# Varying a minibinder against a bacterial universal stress protein

The target was a bacterial nucleotide-binding universal stress protein of the UspA family.

Target sequence: MDPKILIPVDDSPTAQKTVQSVIEQRKRFPRKLTLLYVINQEQLAYRMIPDFQMDMVKDNARKAGRQLLERYGAQLQDVGFTCELIMETGEPRQVITRTANKQDFQLLVIGRHEGGGEIRDVIFGSVANHVLHNVRCPVLLF

Starting binder: MKKKYIVAAEIIDDPDDEAILVWIADPDRPNYIPDGFDPYEIQVDDEFTFLGFTFRVIEIEEVEE

This is the structural model for those sequences.
């Protein structure tokens, strides 16, 4: 059975580590992966931007997100994966949860929060609290 | 109301890999864990295979709700 794998990414060092961990473990993953980038609608810059500039800001955010997805997609494709790239706007935790459930993903891969010394702190940070209670699939933390 | 548990499992077939698999064991949720493992009768040290990884359960915590 070919499991569906969702990997949310952003421009953080944590996302880079997650993608590299998937590459290092590539023999264990199915060939098809789905990358998700969420444009966070709560960015403060949008609240202070005049209307005549808002379309440009949204377009730039979409271009940056597409470029990010394509860069990660290329890295994964270089080692044999086939990647679906998804970009959405919204609150990241809600978008991730809805995408995982609506499309029946069987595994969600996210990176760990750095800085915690206890395993519990790593597993049950802010992302894990919302995501774990609302997704139907397991979560793999690298 | 039945209790829910957060379950954590570690990879055991690669000593350098620190990845953790976490899920909610809940009788009312769909089971996406592969065949041969019953997530509702989980004990620490249980081992299972999922996605080509071999995991061992390391922690089970009750969800207060």
């Amino acid at each position: 059975m070919d499991p569906k794998i969702l990997i949310p990414v952003d421009d953080s060092p944590t996302a880079q580590k997650t993608v590299q961990s998937v590459i290092e473990q590539r023999k264990r993953f199915p060939r098809k992966l789905t990358l998700l980038y969420v444009i966070n609608q709560e960015q403060l810059a949008y609240r202070m931007i005049p209307d005549f500039q808002m379309d440009m800001v949204k377009d730039n955010a979409r271009k940056a997100g597409r470029q990010l997805l394509e860069r990660y997609g290329a890295q994964l494709q270089d080692v044999g994966f086939t990647c679906e790239l998804i970009m959405e706007t919204g609150e990241p935790r809600q978008v991730i949860t809805r995408t995982a459930n609506k499309q029946d993903f069987q595994l969600l891969v996210i990176g760990r929060h750095e800085g915690g010394g206890e395993i519990r702190d790593v597993i049950f940070g802010s992302v894990a609290n919302h995501v774990l209670h609302n997704v139907r699939c397991p979560v793999l933390l690298f | 109301m039945k209790k829910k548990y957060i379950v954590a499992a570690e990879i055991i077939d690669d000593p350098d890999d620190e990845a953790i698999l976490v899920w909610i064991a809940d009788p009312d949720r769909p089971n996406y864990i592969p065949d041969g493992f019953d997530p509702y009768e989980i004990q620490v040290d249980d081992e299972f295979t999922f996605l080509g990884f071999t995991f061992r359960v390391i922690e089970i915590e009750e969800v207060e709700e």

All structures and binding effects here are computed, not measured, and may be mistaken.

## D13Y + V22A

Binder Asp13 formed a salt bridge with target Arg28. Binder Val22 rested against the target's Ile123 and Leu132 and paired backbones with its Val139. With tyrosine and alanine in their places, predicted affinity was far lower, and the starting design remained the current lead.

The variant had no reliable modelled pose. Losing the charge pair, the nonpolar bulk or both could have been responsible.

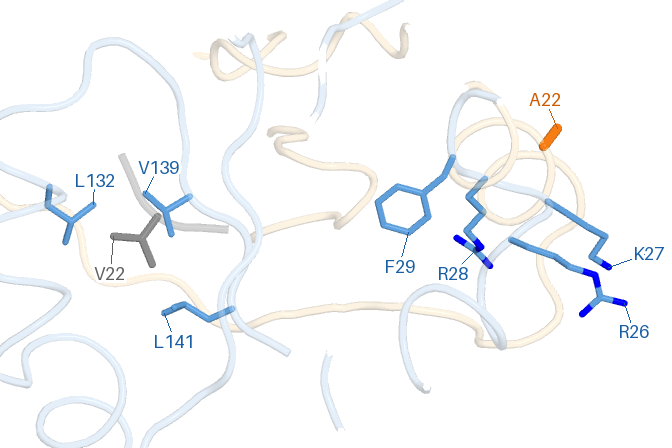
V22A laid onto the earlier pose near target Leu132, Val139 and Leu141, with the old side chain gray, the new one orange and target residues blue. Only one of the repeated predictions is pictured each time, with dashes for its possible hydrogen bonds; the description keeps to bonds found in a majority of the models.

## I20Y + G52N

Binder Ile20 shared a backbone hydrogen bond with target Leu141, while Gly52, in a binder loop, only grazed target Arg28. Predicted affinity was higher, and this variant became the current lead.

Tyr20 kept the backbone bond and reached target Ile119. Asn52 lay against target Arg28 and added a backbone hydrogen bond, while binder Glu18 gained a salt bridge with target Arg112. Either larger side chain may have helped by covering more of the target.

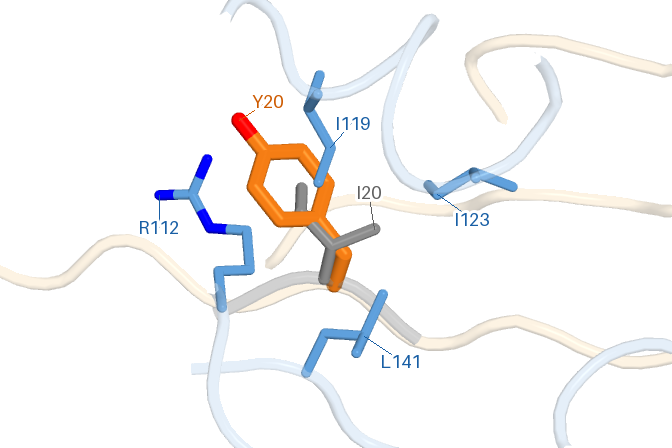
I20Y with target Arg112, Ile119, Ile123 and Leu141.

## L21F + Y32R + L51Y

Binder Leu21 touched target Pro138 and Leu140, Tyr32 met target Arg136 and Cys137, and Leu51 met target Pro3. Predicted affinity hardly moved, so the lead stood.

Phe21 traded target Leu140 for Leu107, and Tyr51 spread across more of the target, hydrogen-bonding to its Asp2. Arg32 formed a salt bridge with target Asp104 but sat near the target's positive Arg136. Gains and costs may have cancelled.

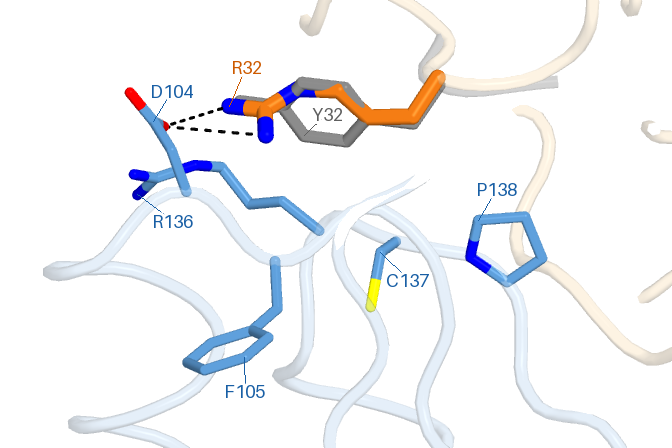
Y32R with target Asp104, Arg136 and Cys137.

## L21Y + V22E + E61Q

Leu21 and Val22, on the binder's second strand, both met nonpolar target side chains. Binder Glu61 paired with target Arg120 and touched target Phe124. The substitutions left predicted affinity much lower and were dropped.

Tyr21 lost target Leu140, and Gln61 lost the salt bridge. Glu22 kept its backbone bond but placed a charge among target Ile123, Leu132 and Leu141, where shedding water was probably costly.

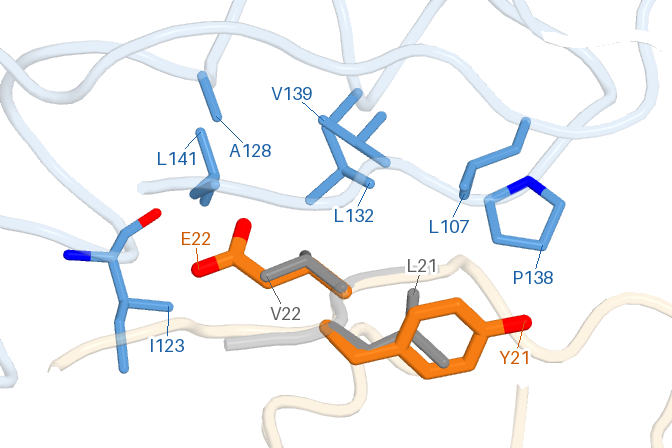
V22E and L21Y with target Ile123, Leu132, Pro138 and Leu141.

## L51M + E59D

Binder Leu51 touched target Pro3, and Glu59, on the binder's fourth strand, met target Arg120 and Phe124. Predicted affinity was about the same, and neither substitution was kept.

Flexible Met51 also reached target Ile5, Gln106 and Leu107, but binder Phe50 lost its contact with that leucine. The shorter Asp59 preserved the salt bridge to target Arg120. Packing seems to have been redistributed without net benefit.

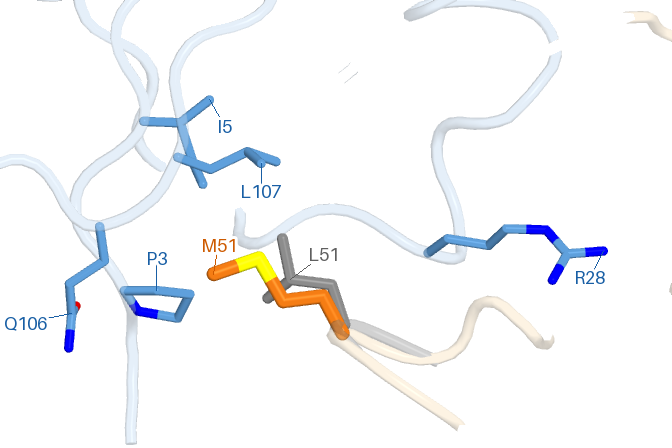
L51M with target Pro3, Ile5, Gln106 and Leu107.

## I6L + E59S

Ile6, on the binder's first strand, touched target Phe124 and His133, while binder Glu59 bridged to target Arg120. The variant roughly matched the lead in predicted affinity and did not replace it.

Leu6 retained only target Phe124, and Ser59 made no lasting contact. Its salt bridge appeared dispensable, perhaps because binder Glu61 paired with the same arginine.

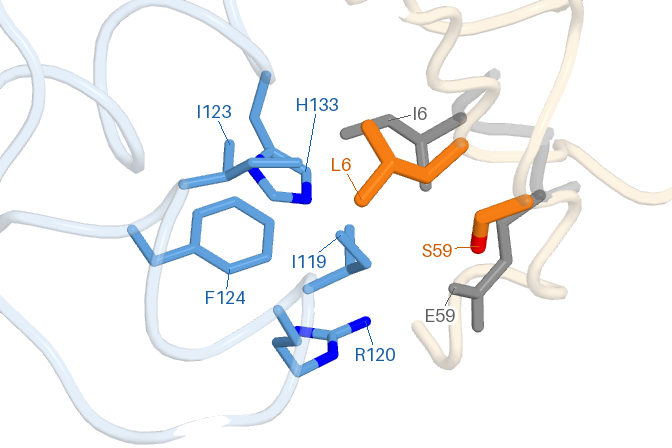
I6L and E59S with target Arg120, Phe124 and His133.

## L21I + L51F + F53L

Binder Leu21 and Phe53 both contacted target Leu140, with the ring also meeting target Arg28 and Phe29. Binder Leu51 sat on target Pro3. Predicted affinity came out lower, leaving the lead in place.

Phe51 gained target Ile5, Pro30 and Leu107, but Ile21 kept only target Pro138 and Leu53 only target Arg28. Thinner packing around target Phe29 and Leu140 probably outweighed the additions.

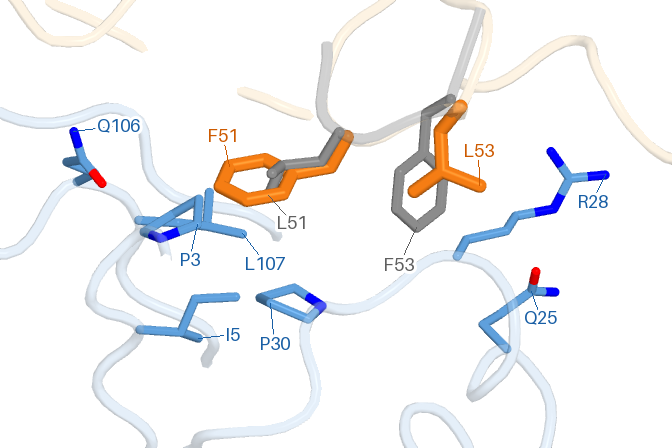
L51F and F53L with target Pro3, Ile5, Arg28 and Leu107.

## I11Q + T49R + L51I

Binder Ile11 brushed target Arg28, binder Thr49 had no stable partner, and Leu51 touched target Pro3. Together the substitutions gave higher predicted affinity, and all three joined the current lead.

Ile51 contacted target Leu107 as well as Pro3, and binder Val22 picked up target Leu141. Neither Gln11 nor Arg49 held a steady contact. Isoleucine's branching may have fitted better, but other residues at 51 had reached Leu107 without a gain, so the contacts do not fully explain this result.

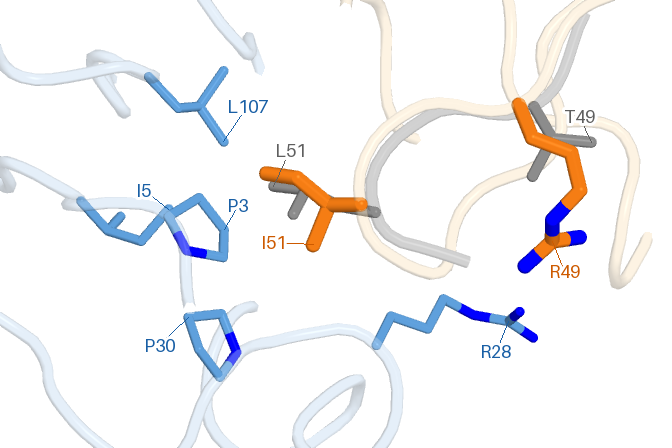
L51I and T49R with target Pro3, Ile5, Pro30 and Leu107.

## V22A + N52L

Binder Val22 now nestled among target Ile123, Leu132 and Leu141, and Asn52 leaned on target Arg28. Predicted affinity fell sharply, and the variant was discarded.

Leu52 still touched that arginine, but Ala22 lost all steady contact, including the backbone bond to target Val139. Salt bridges to target Arg112 and Arg120 also went. Alanine was probably too small to anchor the strand, although it was never tested alone.

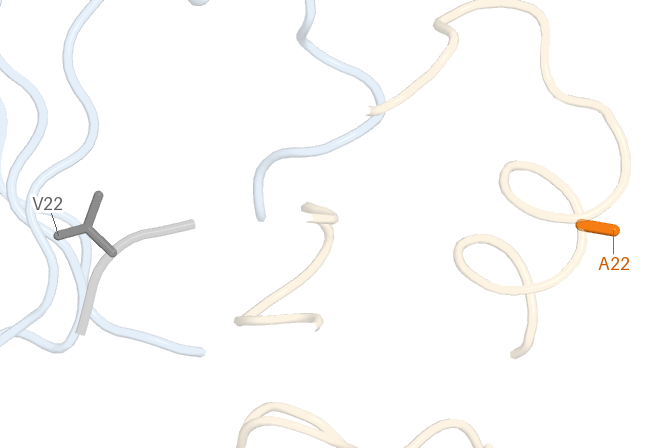
V22A, with the earlier binder laid onto the new pose.

## D14N + F50Y

Asp14, in a binder loop, skimmed target Arg28, and Phe50, on the binder's third strand, covered target Leu107 and Pro138. With predicted affinity essentially unchanged, the lead stayed.

Asn14 had no steady partner. Tyr50 kept both contacts and hydrogen-bonded to the backbone of target Gln106. The ring seemed to be what mattered, since a new hydrogen bond may simply replace one to water.

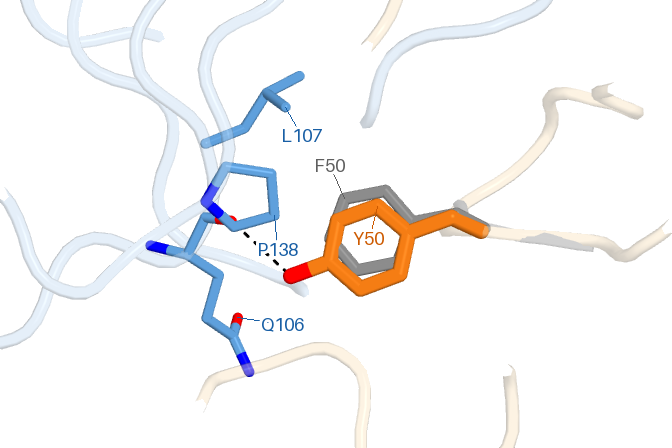
F50Y with target Gln106, Leu107 and Pro138.

## I6V + A19P + L21E

Binder Ile6 touched target Phe124, Ala19 touched target Phe142, and Leu21 lay on target Pro138 and Leu140. This combination had far lower predicted affinity and was set aside.

The pose shifted. Glu21 formed a salt bridge with target Arg112 and a backbone bond with target Leu141, while Val6 and Pro19 made only glancing contact. Proline lacks a backbone hydrogen-bond donor and glutamate suits nonpolar surfaces poorly, so either could have displaced the strand.

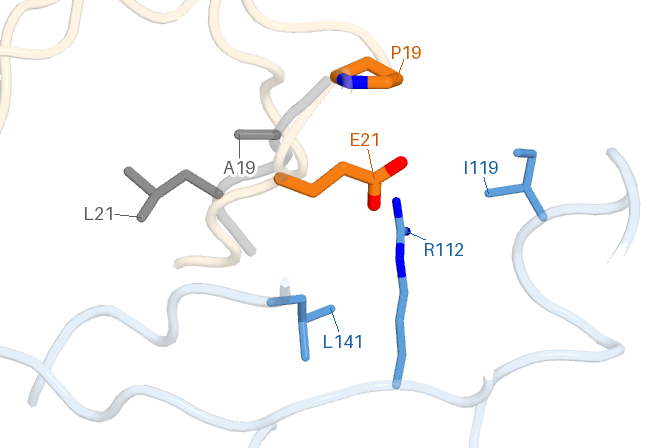
L21E and A19P with target Arg112, Ile119 and Leu141, the earlier binder laid onto the new pose.

## A19L + R29N + F53L

Binder Ala19 met target Phe142, and binder Arg29 hydrogen-bonded to the backbone of target His133 and Val135. Binder Phe53 spanned target Arg28, Phe29 and Leu140. Predicted affinity was lower, so nothing carried forward.

Leu19 added target Leu140, but Asn29 exchanged the hydrogen bonds for contact with target Arg136. Leu53 again reached only target Arg28. Either smaller side chain could account for the decline.

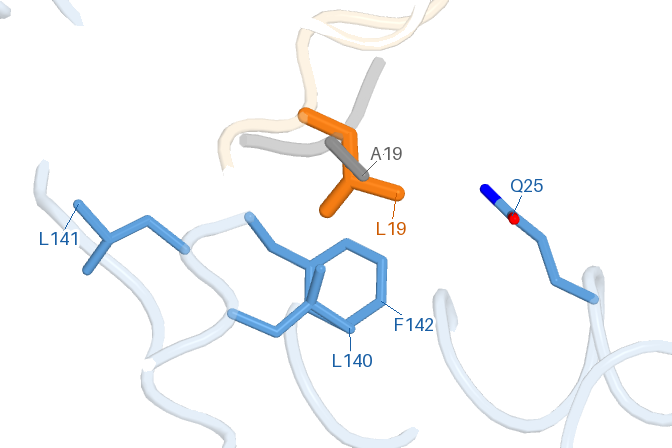
A19L with target Gln25, Leu140 and Phe142.

## A19L + Y20V + I51L

In the lead, Ala19 touched target Phe142, Tyr20 touched target Ile119, and Ile51 touched target Pro3 and Leu107. A large drop in predicted affinity ruled this variant out.

Val20 kept the tyrosine's partners, and Leu51 swapped target Leu107 for Phe29. Leu19 reached target Leu140 while binder Phe53 lost it, and binder Val22 lost target Leu141. Crowding at 19 or less bulk at 20 may have contributed, but these modest changes do not explain the size of the drop.

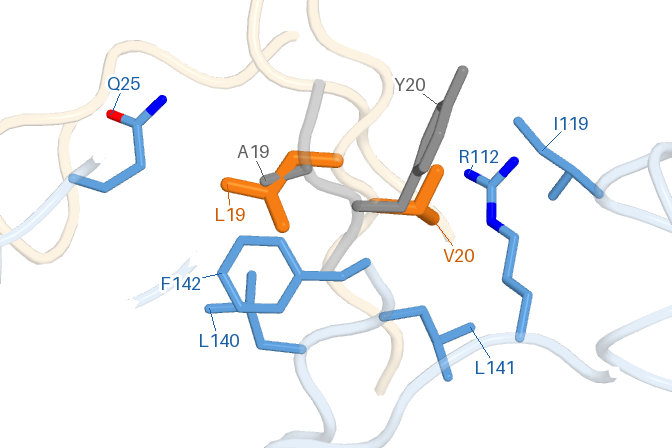
Y20V and A19L with target Ile119, Leu140, Leu141 and Phe142.

## L21Y + Y32F + F53P

Binder Leu21 and Phe53 shared target Leu140, while Tyr32 rested on target Arg136 and Cys137. The variant's predicted affinity was far lower, and the lead held.

Tyr21 reached target Leu107 in place of Leu140, Phe32 moved to target Gln106 and Pro138, and Pro53 kept only target Arg28. Besides removing a ring from the interface, proline may have distorted the binder's fourth strand.

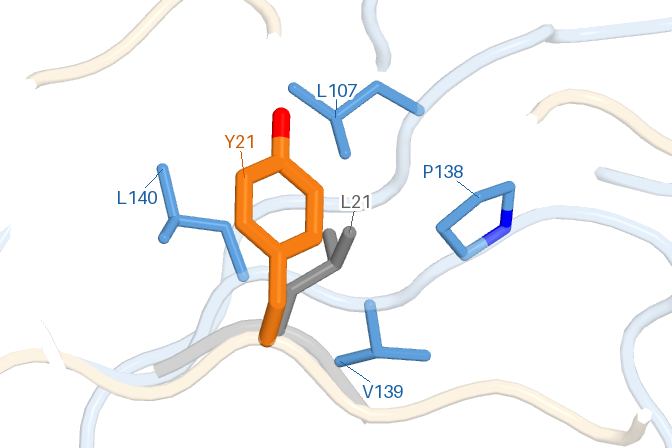
L21Y with target Leu107, Pro138 and Leu140.

## I6R + E41D

Binder Ile6 lay against target Phe124, whereas Glu41, in a binder loop, had no regular target contact. Predicted affinity stayed level, and neither substitution was adopted.

Arg6 touched target Phe124 and Leu132, and Asp41 remained unengaged. Arginine's long hydrocarbon stem could plausibly stand in for isoleucine while its charge stayed in water.

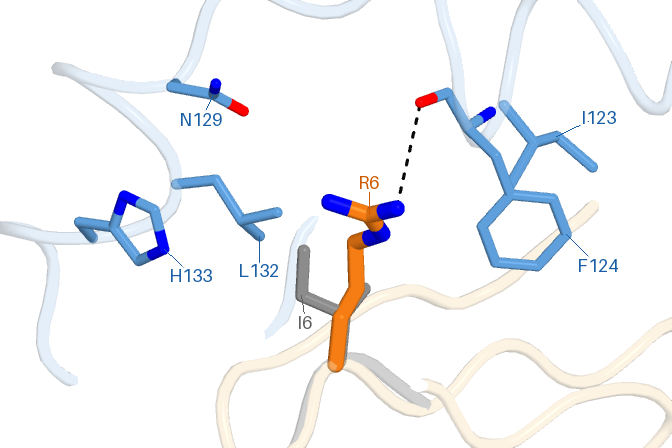
I6R with target Phe124, Leu132 and His133.

## I24Y + F53A + E59K

Binder Ile24 touched target His133, Phe53 covered target Arg28, Phe29 and Leu140, and Glu59 paired with target Arg120. Predicted affinity dropped steeply, and the lead was retained.

Tyr24 scarcely reached the target, and Ala53 lost both nonpolar partners. Lys59 touched target Phe124 but gave up the salt bridge. The missing ring fits the earlier losses at 53, though the other substitutions may have added to the cost.

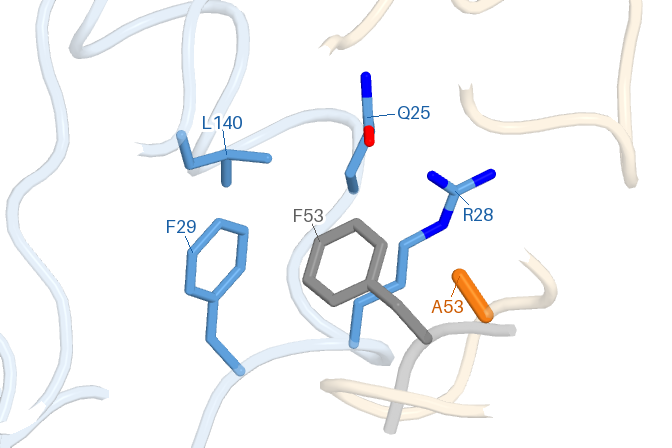
F53A with target Arg28, Phe29 and Leu140.

## L21V + V22E + F50V

Binder Leu21 and Phe50 both met target Pro138, while Val22 faced target Ile123, Leu132 and Leu141. The result was lower predicted affinity, and the variant was not kept.

Val21 made only faint contact, and Val50 retained just target Leu107. Glu22 again put a charge in nonpolar surroundings. New hydrogen bonds from binder Asn52 to the backbone of target Lys27 and Arg28 may have softened these losses.

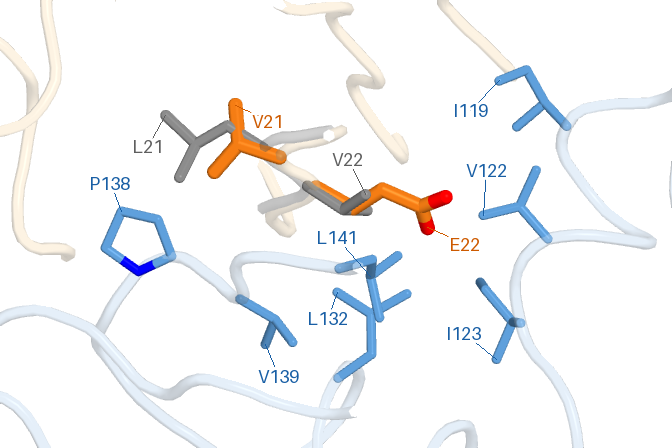
V22E and L21V with target Ile123, Leu132, Pro138 and Leu141.

## L21F + F50L

Binder Leu21 touched target Pro138 and Leu140, and Phe50 touched target Leu107 and Pro138. Exchanging their side chains lowered predicted affinity, so the lead remained.

Phe21 kept only target Pro138 and Leu50 only target Leu107, while binder Val22, Ile33 and Ile51 also lost packing. L21F had been tolerated in another combination, which tentatively points to the lost ring at 50.

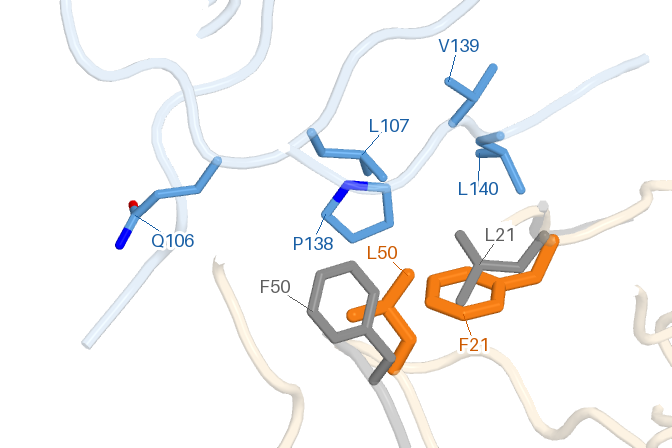
L21F and F50L with target Leu107, Pro138 and Leu140.

## I11Q + I20Y + T49R + L51I + G52N

The best design carried these five substitutions. It had a confidently modelled interface and far higher predicted affinity than the start.

Final binder: MKKKYIVAAEQIDDPDDEAYLVWIADPDRPNYIPDGFDPYEIQVDDEFRFINFTFRVIEIEEVEE

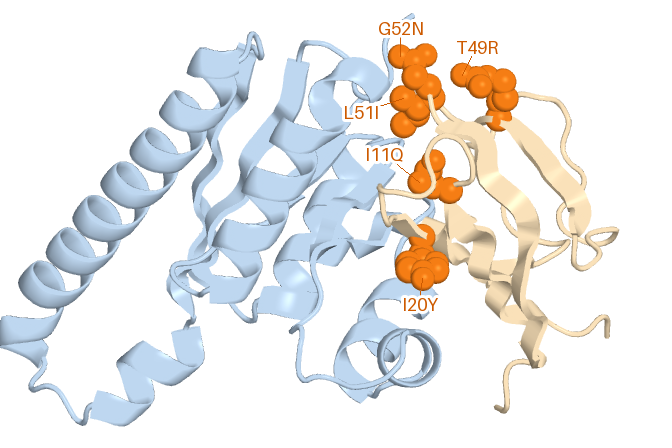
The final complex, with the target pale blue, the binder pale orange and substituted side chains as orange spheres.

## What this target wants

The predictions favored a binder strand whose positions 20 and 22 paired with the backbone of target Leu141 and Val139. Along it, they preferred small Ala19, Tyr20 against target Ile119, Leu21 across target Pro138 and Leu140, and nonpolar Val22 among target Ile123, Leu132 and Leu141.

Around that strand, they favored an aromatic ring at binder position 50 for target Leu107 and Pro138, and phenylalanine at 53 for target Arg28, Phe29 and Leu140. Binder Ile51 and Asn52, like Tyr20, arrived in favorable combinations, so their individual worth is uncertain. Acidic binder residues complemented target Arg28, Arg112 and Arg120, although the charge at 59 appeared optional. Binder position 6 accepted leucine or arginine.

The predictions argued against acidic residues at binder positions 21 and 22, proline in the contacting strands, and smaller side chains at 22, 50 or 53. Extra contacts elsewhere seldom made up for disturbing this nonpolar core.